Client: What chemical problem does this site pose for an antibody?

Consultant: It mixes greasy methionine and aromatic side chains with lysine-rich loop and strand segments, so a binder must cover nonpolar surface while accommodating charges and backbone polar groups. The target is an Enterococcus protein of the antibiotic biosynthesis monooxygenase family, possibly one domain of it.

Client: Here is the target: MSKAVWMFSFKLKKDVSEEEFIAATKKLHDEVVSKQKGFISWRQLLDEDVWIDLVTWETMEDAKKAMTAGSNNSTAKAFYSLLNMSSCKTKVLPVAAEY

And the starting Fv: VH: DVQLQESGPSLVKPSQTLSLTCSVTGDSVEDKLLSWIRKFPGNRLEYMGFVLDEFLRFYNPSLKSRISITRDTSKNQYYLDLNSVTTEDTATYYCANENEPYWGQGTLVTVSA VL: DIVLTQSPATLSVTPGNSVSLSCRASQSISDELHWYQQKSHESPRLLIKYADELASGIPSRFSGSGSGTDFTLSINSVETEDFGMYFCQQLGSLLRTFGGGTKLEIK

This is the structural model for those sequences.
């Protein structure tokens, strides 16, 4: 019953600008991620050169299905092509509480 | 110290499934970019694919639907399954953590009748 | 697929001399290239990360340079332990690819 958060951290390729990356994120959000069952929100944080995506879902099952579906989409592939994939780390965590 | 160790059969018959295990010590398999690479006779290296959290996966198109990479965080292991092998799948197989990177020492798998 | 072309295929050198190995990518990969050494019956040993970053524990006689499509691994004053195969690996795409290798052998 609890919400879940997909936490995905990564660095960009050196020749990718923040503007280009944010535009790619918006496209992926609008065309794919926001249409997935259970999508609630996407926050994109920056800690120096490390980006952290926090994507909130209605359920853990919704989060897991969305992660798999995104890997096969051309817009998702374009998004991943901007990342240093060897820097990627991911977790999917249940929300224990909200205030 | 981080170590990756491949294990599995050294001989597999054509048409069978090749199944290998990568056992990881000194680090967790969670949140890592975990891959399999193979080296053919003649020293050609081929990237087979990766898993990043068992839901984000990428497989080399040349292997099509024959390949599966999975993991078991409770055992701190991840796995390669390669279906319908032929003698052309004879190679040394390496597991790797690409975040560092670290490579295993490799295991030779021979496919022969 | 991003094709990496390594040249020369074989490089014969007398210990003490310096060499340069070439890796050329079929399209720009920025700095997303690693260099490895592999001796017989051993796993690949990382030498250079991201075109020019010397990996931990690697002697300073190794260095890397390049960006985009043309990359060079340099070995100053080759030692007998340096003979073996050298591979480049690109990380610019999800499908990582490797060069065909350069064999460094004693002249």
């Amino acid at each position: 019953m609890s919400k879940a958060v997909w936490m995905f951290s990564f660095k960009l390729k050196k020749d990718v600008s923040e503007e280009e990356f944010i535009a790619a994120t918006k496209k992926l959000h609008d065309e794919v991620v926001s249409k997935q069952k259970g999508f609630i929100s996407w926050r994109q944080l920056l800690d120096e050169d490390v980006w952290i995506d926090l994507v909130t879902w209605e359920t853990m099952e919704d989060a897991k299905k969305a992660m798999t579906a995104g890997s096969n989409n051309s817009t998702a592939k374009a998004f991943y092509s901007l990342l240093n994939m060897s820097s990627c780390k991911t977790k999917v965590l249940p929300v224990a509480a909200e205030y | 110290d981080v170590q990756l160790q491949e294990s599995g059969p050294s001989l597999v018959k054509p048409s069978q499934t090749l199944s290998l295990t990568c056992s990881v010590t000194g680090d967790s398999v969670e949140d890592k970019l975990l891959s399999w690479i193979r080296k053919f006779p003649g020293n050609r290296l081929e990237y087979m694919g990766f898993v990043l959290d068992e839901f984000l996966r990428f497989y080399n198109p040349s292997l099509k639907s024959r390949i599966s990479i999975t993991r078991d965080t409770s055992k701190n292991q991840y796995y390669l399954d390669l279906n319908s092998v032929t003698t052309e799948d004879t190679a040394t197989y390496y597991c790797a953590n690409e975040n560092e990177p670290y490579w295993g020492q490799g295991t030779l798998v021979t496919v022969s009748a | 697929d991003i094709v990496l072309t390594q040249s020369p295929a074989t490089l014969s050198v007398t210990p003490g001399n310096s060499v340069s190995l070439s890796c050329r990518a079929s399209q720009s990969i920025s700095d997303e290239l690693h260099w490895y050494q592999q001796k017989s019956h051993e796993s690949p040993r990382l030498l250079i990360k991201y075109a020019d970053e010397l990996a931990s524990g690697i002697p300073s006689r190794f260095s890397g340079s390049g960006s985009g499509t043309d990359f060079t691994l340099s070995i100053n004053s080759v030692e007998t332990e340096d003979f073996g195969m050298y591979f480049c690996q690109q990380l610019g795409s999800l499908l990582r690819t490797f060069g065909g290798g350069t064999k460094l052998e004693i002249k």

Consultant: Every structure and outcome here is a computed view of the interface, with no laboratory measurement behind it. Numbering is sequential along each chain. H: and L: mark the binder's heavy and light chains, and target residues have no prefix. Each trial builds on the incumbent, the best design so far, and is compared with it.

Client: How is binding affected by L:Tyr50Ser?

Consultant: Hardly at all, by prediction. In CDR-L2, the tyrosine lies against Asn84 and hydrogen-bonds to it. The short serine makes no lasting contact, so that interaction seems dispensable.

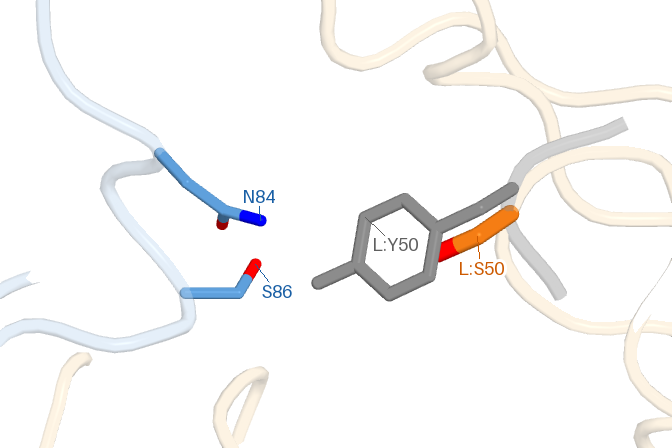
L:Tyr50Ser near Asn84 and Ser86, with the old side chain gray, the new one orange and target residues blue. These views use one predicted model apiece and draw its polar contacts as dashes; the text follows the consensus of the predictions, so the two can differ.

Client: True or false: H:Leu52Tyr + L:Tyr50Leu would cost some binding.

Consultant: True, and the predicted loss is large. The leucine in CDR-H2 rests on Thr90, but the mutant cannot be placed reliably. Since L:Tyr50 tolerates serine, I suspect crowding by H:Tyr52, though neither mutation is isolated.

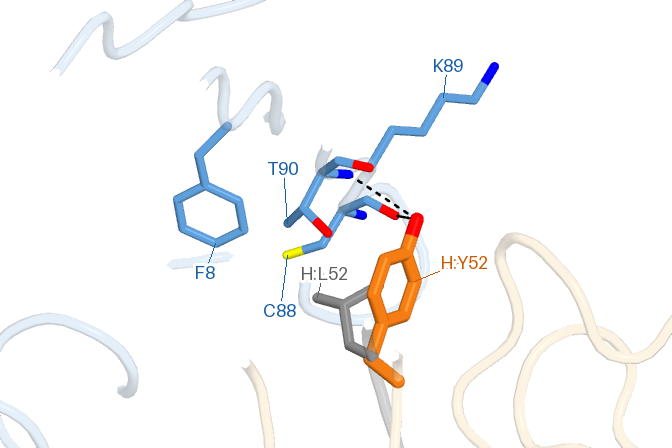
H:Leu52Tyr beside Phe8, Cys88, Lys89 and Thr90.

Client: Tell me whether H:Phe55Thr affects binding.

Consultant: It doesn't appear to in the model. The CDR-H2 ring touches Lys64 and Met67, whereas threonine touches Met67 and Thr68, and L:Leu94 picks up Tyr80. An aromatic ring seems optional here.

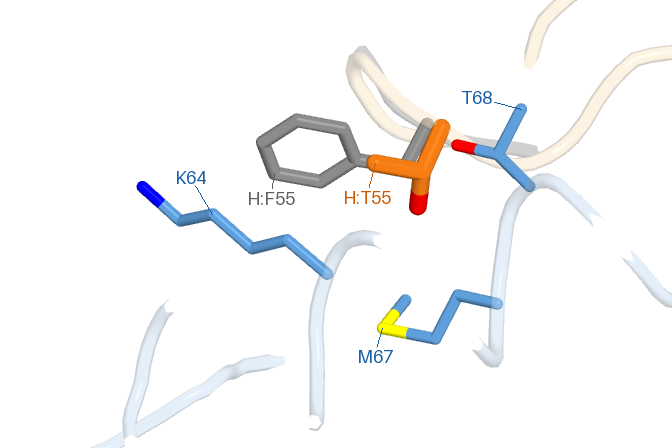
H:Phe55Thr with Lys64, Met67 and Thr68.

Client: Does H:Asp53Leu + L:Arg96Glu leave binding better or worse?

Consultant: Worse, as predicted. The CDR-H2 aspartate sits against Met67 and Thr90, and the CDR-L3 arginine hydrogen-bonds to Ser86. The mutant has no dependable pose, so the charge removal and the charge reversal cannot be judged separately.

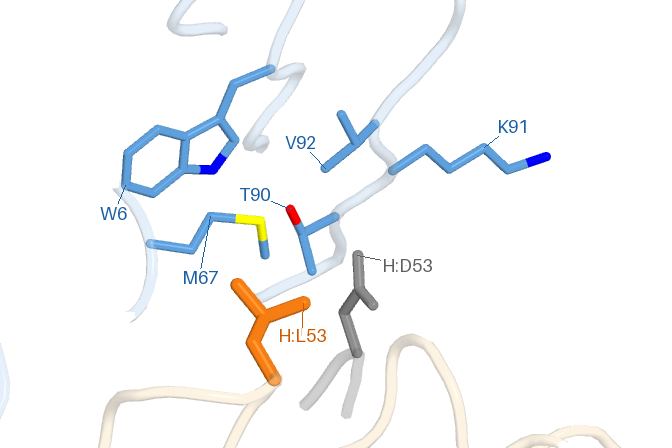
H:Asp53Leu among Trp6, Met67, Thr90, Lys91 and Val92.

Client: Consider H:Leu56Phe. Does it raise, lower or preserve binding?

Consultant: It is expected to preserve it. This CDR-H2 position trades Ser71 for Met85 while keeping Tyr80. H:Phe50 loses Met85, and H:Asp31 gains a salt bridge to Lys91. One hydrophobic side chain apparently stands in for another.

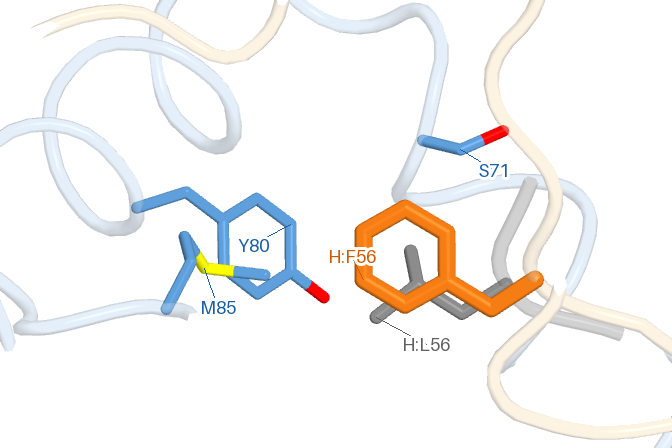
H:Leu56Phe with Ser71, Tyr80 and Met85.

Client: Were the binder to carry H:Leu56Lys, how would it fare?

Consultant: Likely worse than the incumbent, the prediction says. Lysine keeps Tyr80 but loses Ser71. Phenylalanine also gives up Ser71, so the likelier cause is a charge in a nonpolar spot.

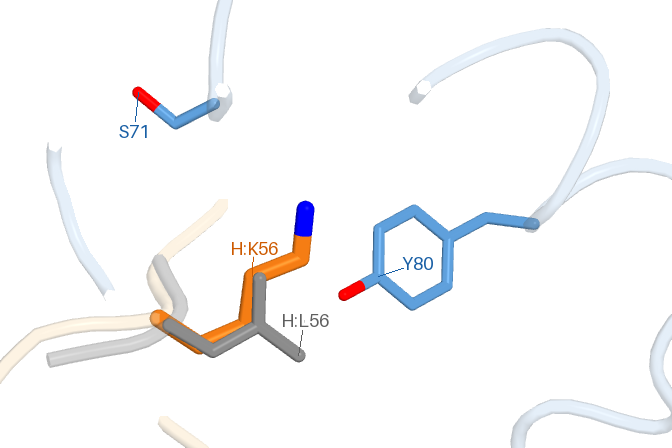
H:Leu56Lys next to Ser71 and Tyr80.

Client: What does H:Arg57Leu + H:Glu98Leu do to binding?

Consultant: Little, in the model. Before and after, these CDR-H2 and CDR-H3 positions only graze Ser71 and Ser86, respectively. Light-chain hydrogen bonds to Asn84 and Ser86 vanish, as does packing against Lys14. New contacts from H:Asp31 to the Thr90 backbone and H:Leu56 to Phe8 may compensate.

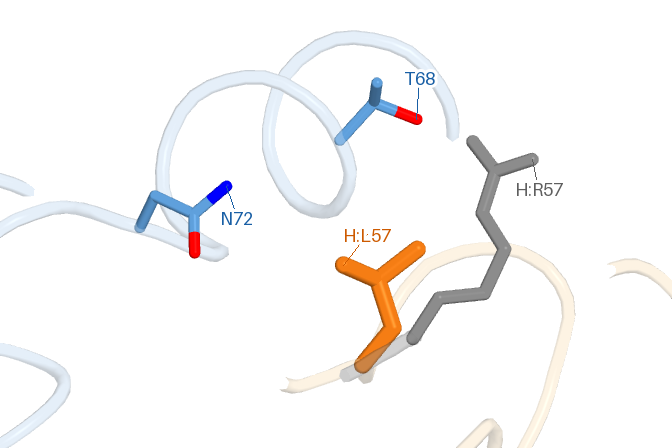
H:Arg57Leu near Thr68 and Asn72.

Client: True or false: H:Leu33Pro + H:Arg57Tyr would sacrifice binding.

Consultant: True, binding is predicted to fall. The CDR-H1 leucine meets Met85 and the arginine skims Ser71, but the mutant's placement is uncertain. Proline may distort the backbone, although the tyrosine could also be responsible.

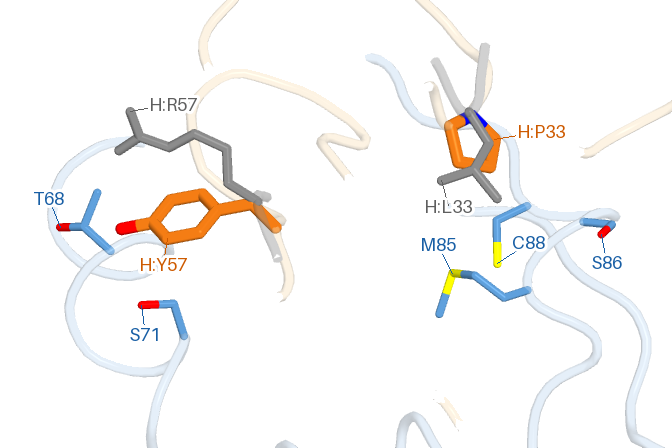
H:Leu33Pro + H:Arg57Tyr with Thr68, Ser71, Met85, Ser86 and Cys88.

Client: Does H:Leu52Val affect binding?

Consultant: Not noticeably, as computed. The shorter valine leaves Thr90 and just brushes Cys88. H:Asp53 now hydrogen-bonds to Thr90, H:Leu56 reaches Phe8 and L:Leu94 reaches Lys77, perhaps offsetting lost light-chain hydrogen bonds to Asn84 and Ser86.

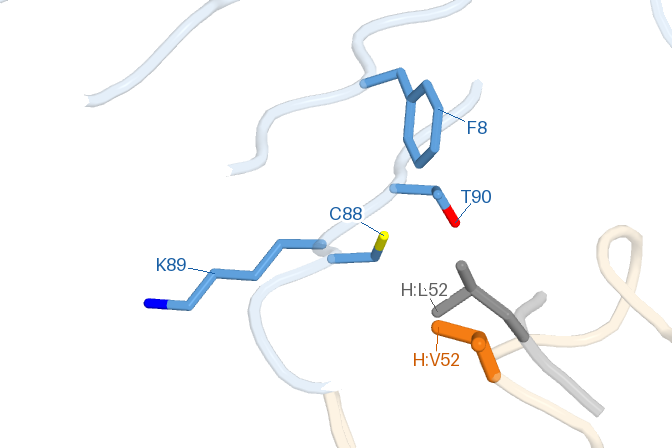
H:Leu52Val beside Phe8, Cys88, Lys89 and Thr90.

Client: Is binding better or worse with H:Leu33Phe?

Consultant: The prediction is worse. Phenylalanine keeps leucine's contact with Met85 and adds Ser86, so the contacts don't explain the drop. The rigid ring may be too bulky there.

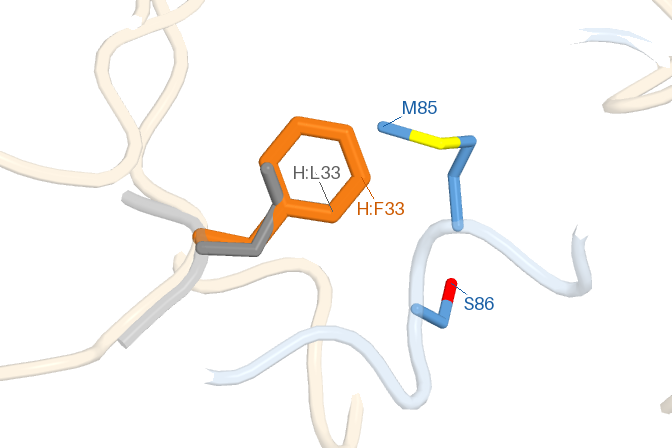
H:Leu33Phe against Met85 and Ser86.

Client: Does H:Phe55Gln + L:Leu94Lys raise, lower or preserve binding?

Consultant: It preserves modelled binding. Glutamine swaps Lys64 and Met67 for Thr68, while the CDR-L3 lysine gives up Met85 and only skirts Tyr80. H:Leu33 loses Met85, H:Leu56 loses Tyr80 and H:Asp31 gains Lys91. Why those losses cost so little is unclear.

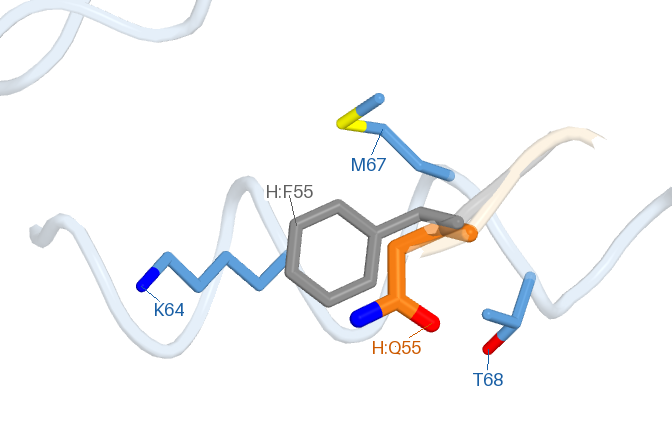
H:Phe55Gln with Lys64, Met67 and Thr68.

Client: How would a binder carrying H:Phe55Ser fare?

Consultant: It is expected to be on par with the incumbent. Serine drops Lys64 but still touches Met67, and L:Leu94 gains Tyr80. As with threonine, a small polar residue seems sufficient.

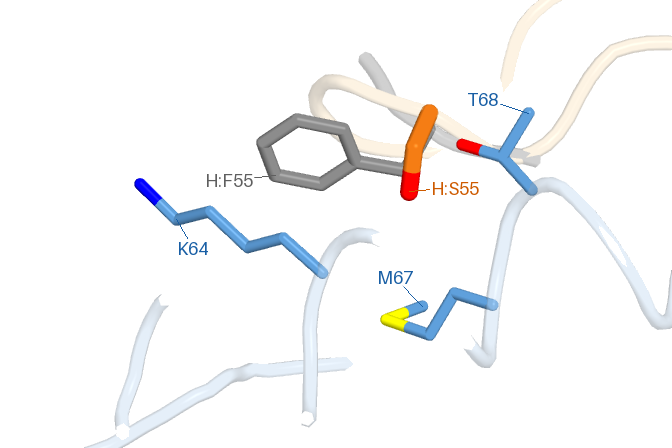
H:Phe55Ser near Lys64, Met67 and Thr68.

Client: How is binding affected by H:Phe50Met?

Consultant: It isn't really, by prediction. The CDR-H2 ring lies against Met85, which methionine scarcely reaches. Other residues near Met85 may provide enough cover. The starting design remains the incumbent.

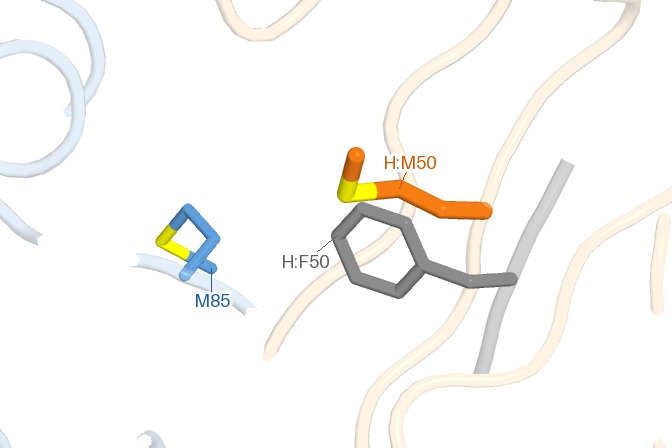
H:Phe50Met facing Met85.

Client: True or false: H:Asn99Thr would cost some binding.

Consultant: False; it gains predicted binding and becomes the incumbent. The CDR-H3 asparagine hydrogen-bonds to the backbone of Ser86 and Cys88, whereas threonine only grazes Ser86. L:Arg96 also loses its Ser86 bond, but L:Leu94 gains Lys77 and Tyr80. The smaller residue may let the binder seat better, though the contacts alone don't explain the gain.

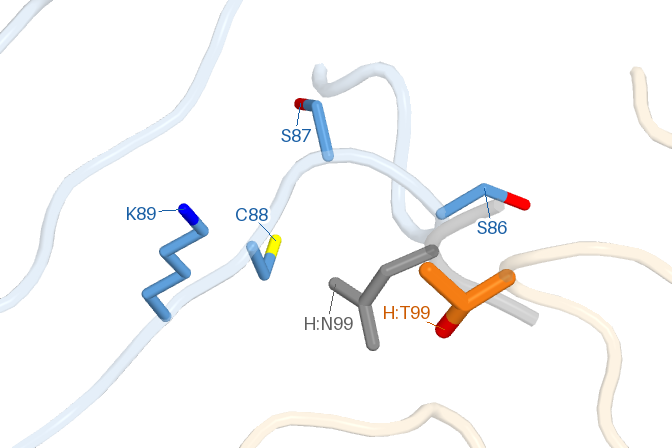
H:Asn99Thr alongside Ser86, Ser87, Cys88 and Lys89.

Client: Tell me whether L:Gly92Tyr affects binding.

Consultant: It seems to: modelled binding improves, and the mutation is carried forward. In CDR-L3, glycine offers only a backbone hydrogen bond to Lys13. Tyrosine keeps it, lies against Lys13 and Asp15, and hydrogen-bonds to Asp15. A ring tipped with a hydroxyl plausibly suits both lysine's nonpolar stem and aspartate's carboxylate. H:Asp31 also gains a bond to the Thr90 backbone.

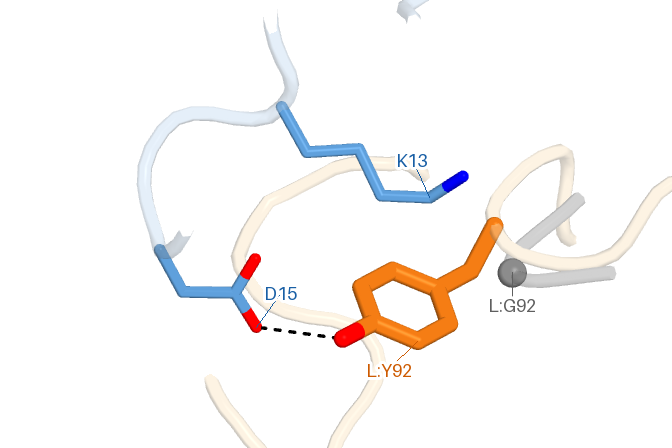
L:Gly92Tyr with Lys13 and Asp15.

Client: Does H:Asp31Glu + H:Lys32Glu leave binding better or worse?

Consultant: Better, as computed, so both join the incumbent. In CDR-H1, the aspartate touches Lys89 and bonds to the Thr90 backbone; its replacement rests on Thr90 and pairs with it backbone to backbone. H:Lys32 has no stable contact, whereas H:Glu32 meets Lys89, as H:Glu30 now does. Elsewhere, H:Phe55 trades Lys64 for Trp6, H:Leu52 loses Cys88, and H:Glu98 bonds to Ser86 through its side chain instead of its backbone. A more acidic loop probably suits this lysine-bearing strand, but neither mutation can take sole credit.

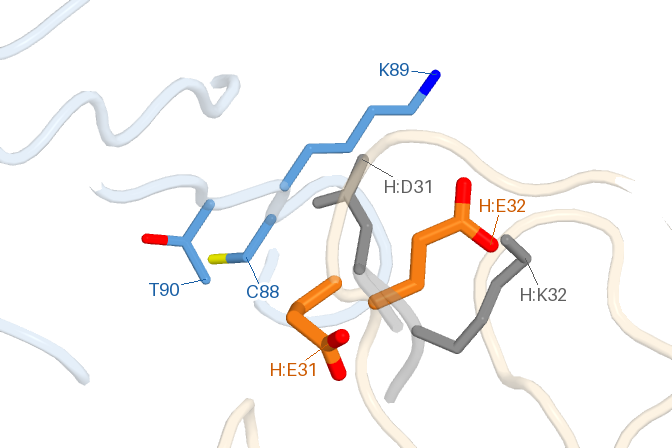
H:Asp31Glu + H:Lys32Glu along Cys88, Lys89 and Thr90.

Client: Consider L:Tyr92Trp. Does it raise, lower or preserve binding?

Consultant: It lowers predicted binding. Tryptophan keeps the packing and backbone bond with Lys13 but loses Asp15 entirely. That suggests tyrosine's shape and hydroxyl matter more than aromatic bulk.

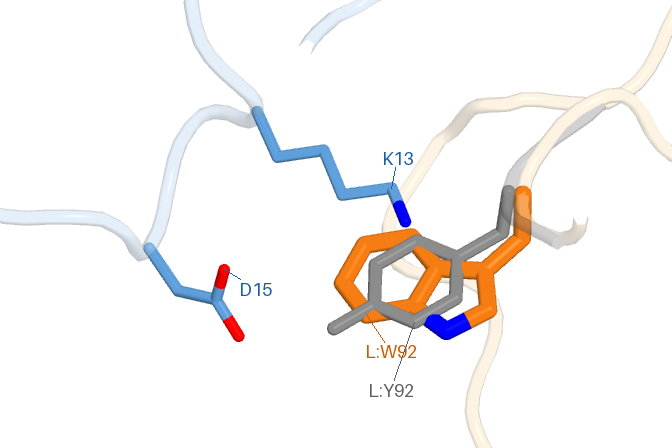
L:Tyr92Trp with Lys13 and Asp15.

Client: Which design is best overall?

Consultant: The one carrying H:Asp31Glu + H:Lys32Glu + H:Asn99Thr + L:Gly92Tyr. It is predicted to bind far better than the start, with a confidently modelled interface in which H:Thr99 bonds to the Ser86 backbone and L:Arg96 regains Ser86.

Its sequence is: VH: DVQLQESGPSLVKPSQTLSLTCSVTGDSVEEELLSWIRKFPGNRLEYMGFVLDEFLRFYNPSLKSRISITRDTSKNQYYLDLNSVTTEDTATYYCANETEPYWGQGTLVTVSA VL: DIVLTQSPATLSVTPGNSVSLSCRASQSISDELHWYQQKSHESPRLLIKYADELASGIPSRFSGSGSGTDFTLSINSVETEDFGMYFCQQLYSLLRTFGGGTKLEIK

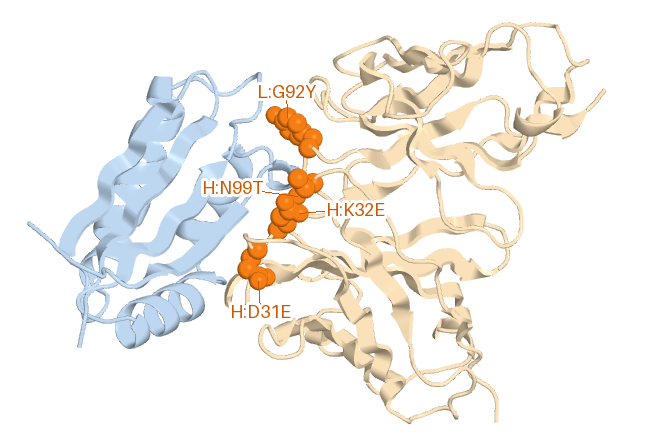
The whole final complex, with the target pale blue, the binder pale orange and the changed side chains as orange spheres.

Client: So what does this target want from a binder?

Consultant: The predictions favor an acidic CDR-H1, with glutamates at H:31 and H:32 along Lys89 and Thr90, threonine at H:99 beside Ser86, and tyrosine at L:92 spanning Lys13 and Asp15. Around Met85 and Tyr80, they favor leucine at H:33 and leucine or phenylalanine at H:56. Leucine and valine both suit H:52, while H:50, H:55 and L:50 accept the single substitutions tried.

They disfavor lysine at H:56, phenylalanine at H:33 and tryptophan at L:92. Be wary also of H:Leu52Tyr, H:Leu33Pro, H:Asp53Leu and L:Arg96Glu, although each fares poorly only as part of a pair, so its own effect remains uncertain.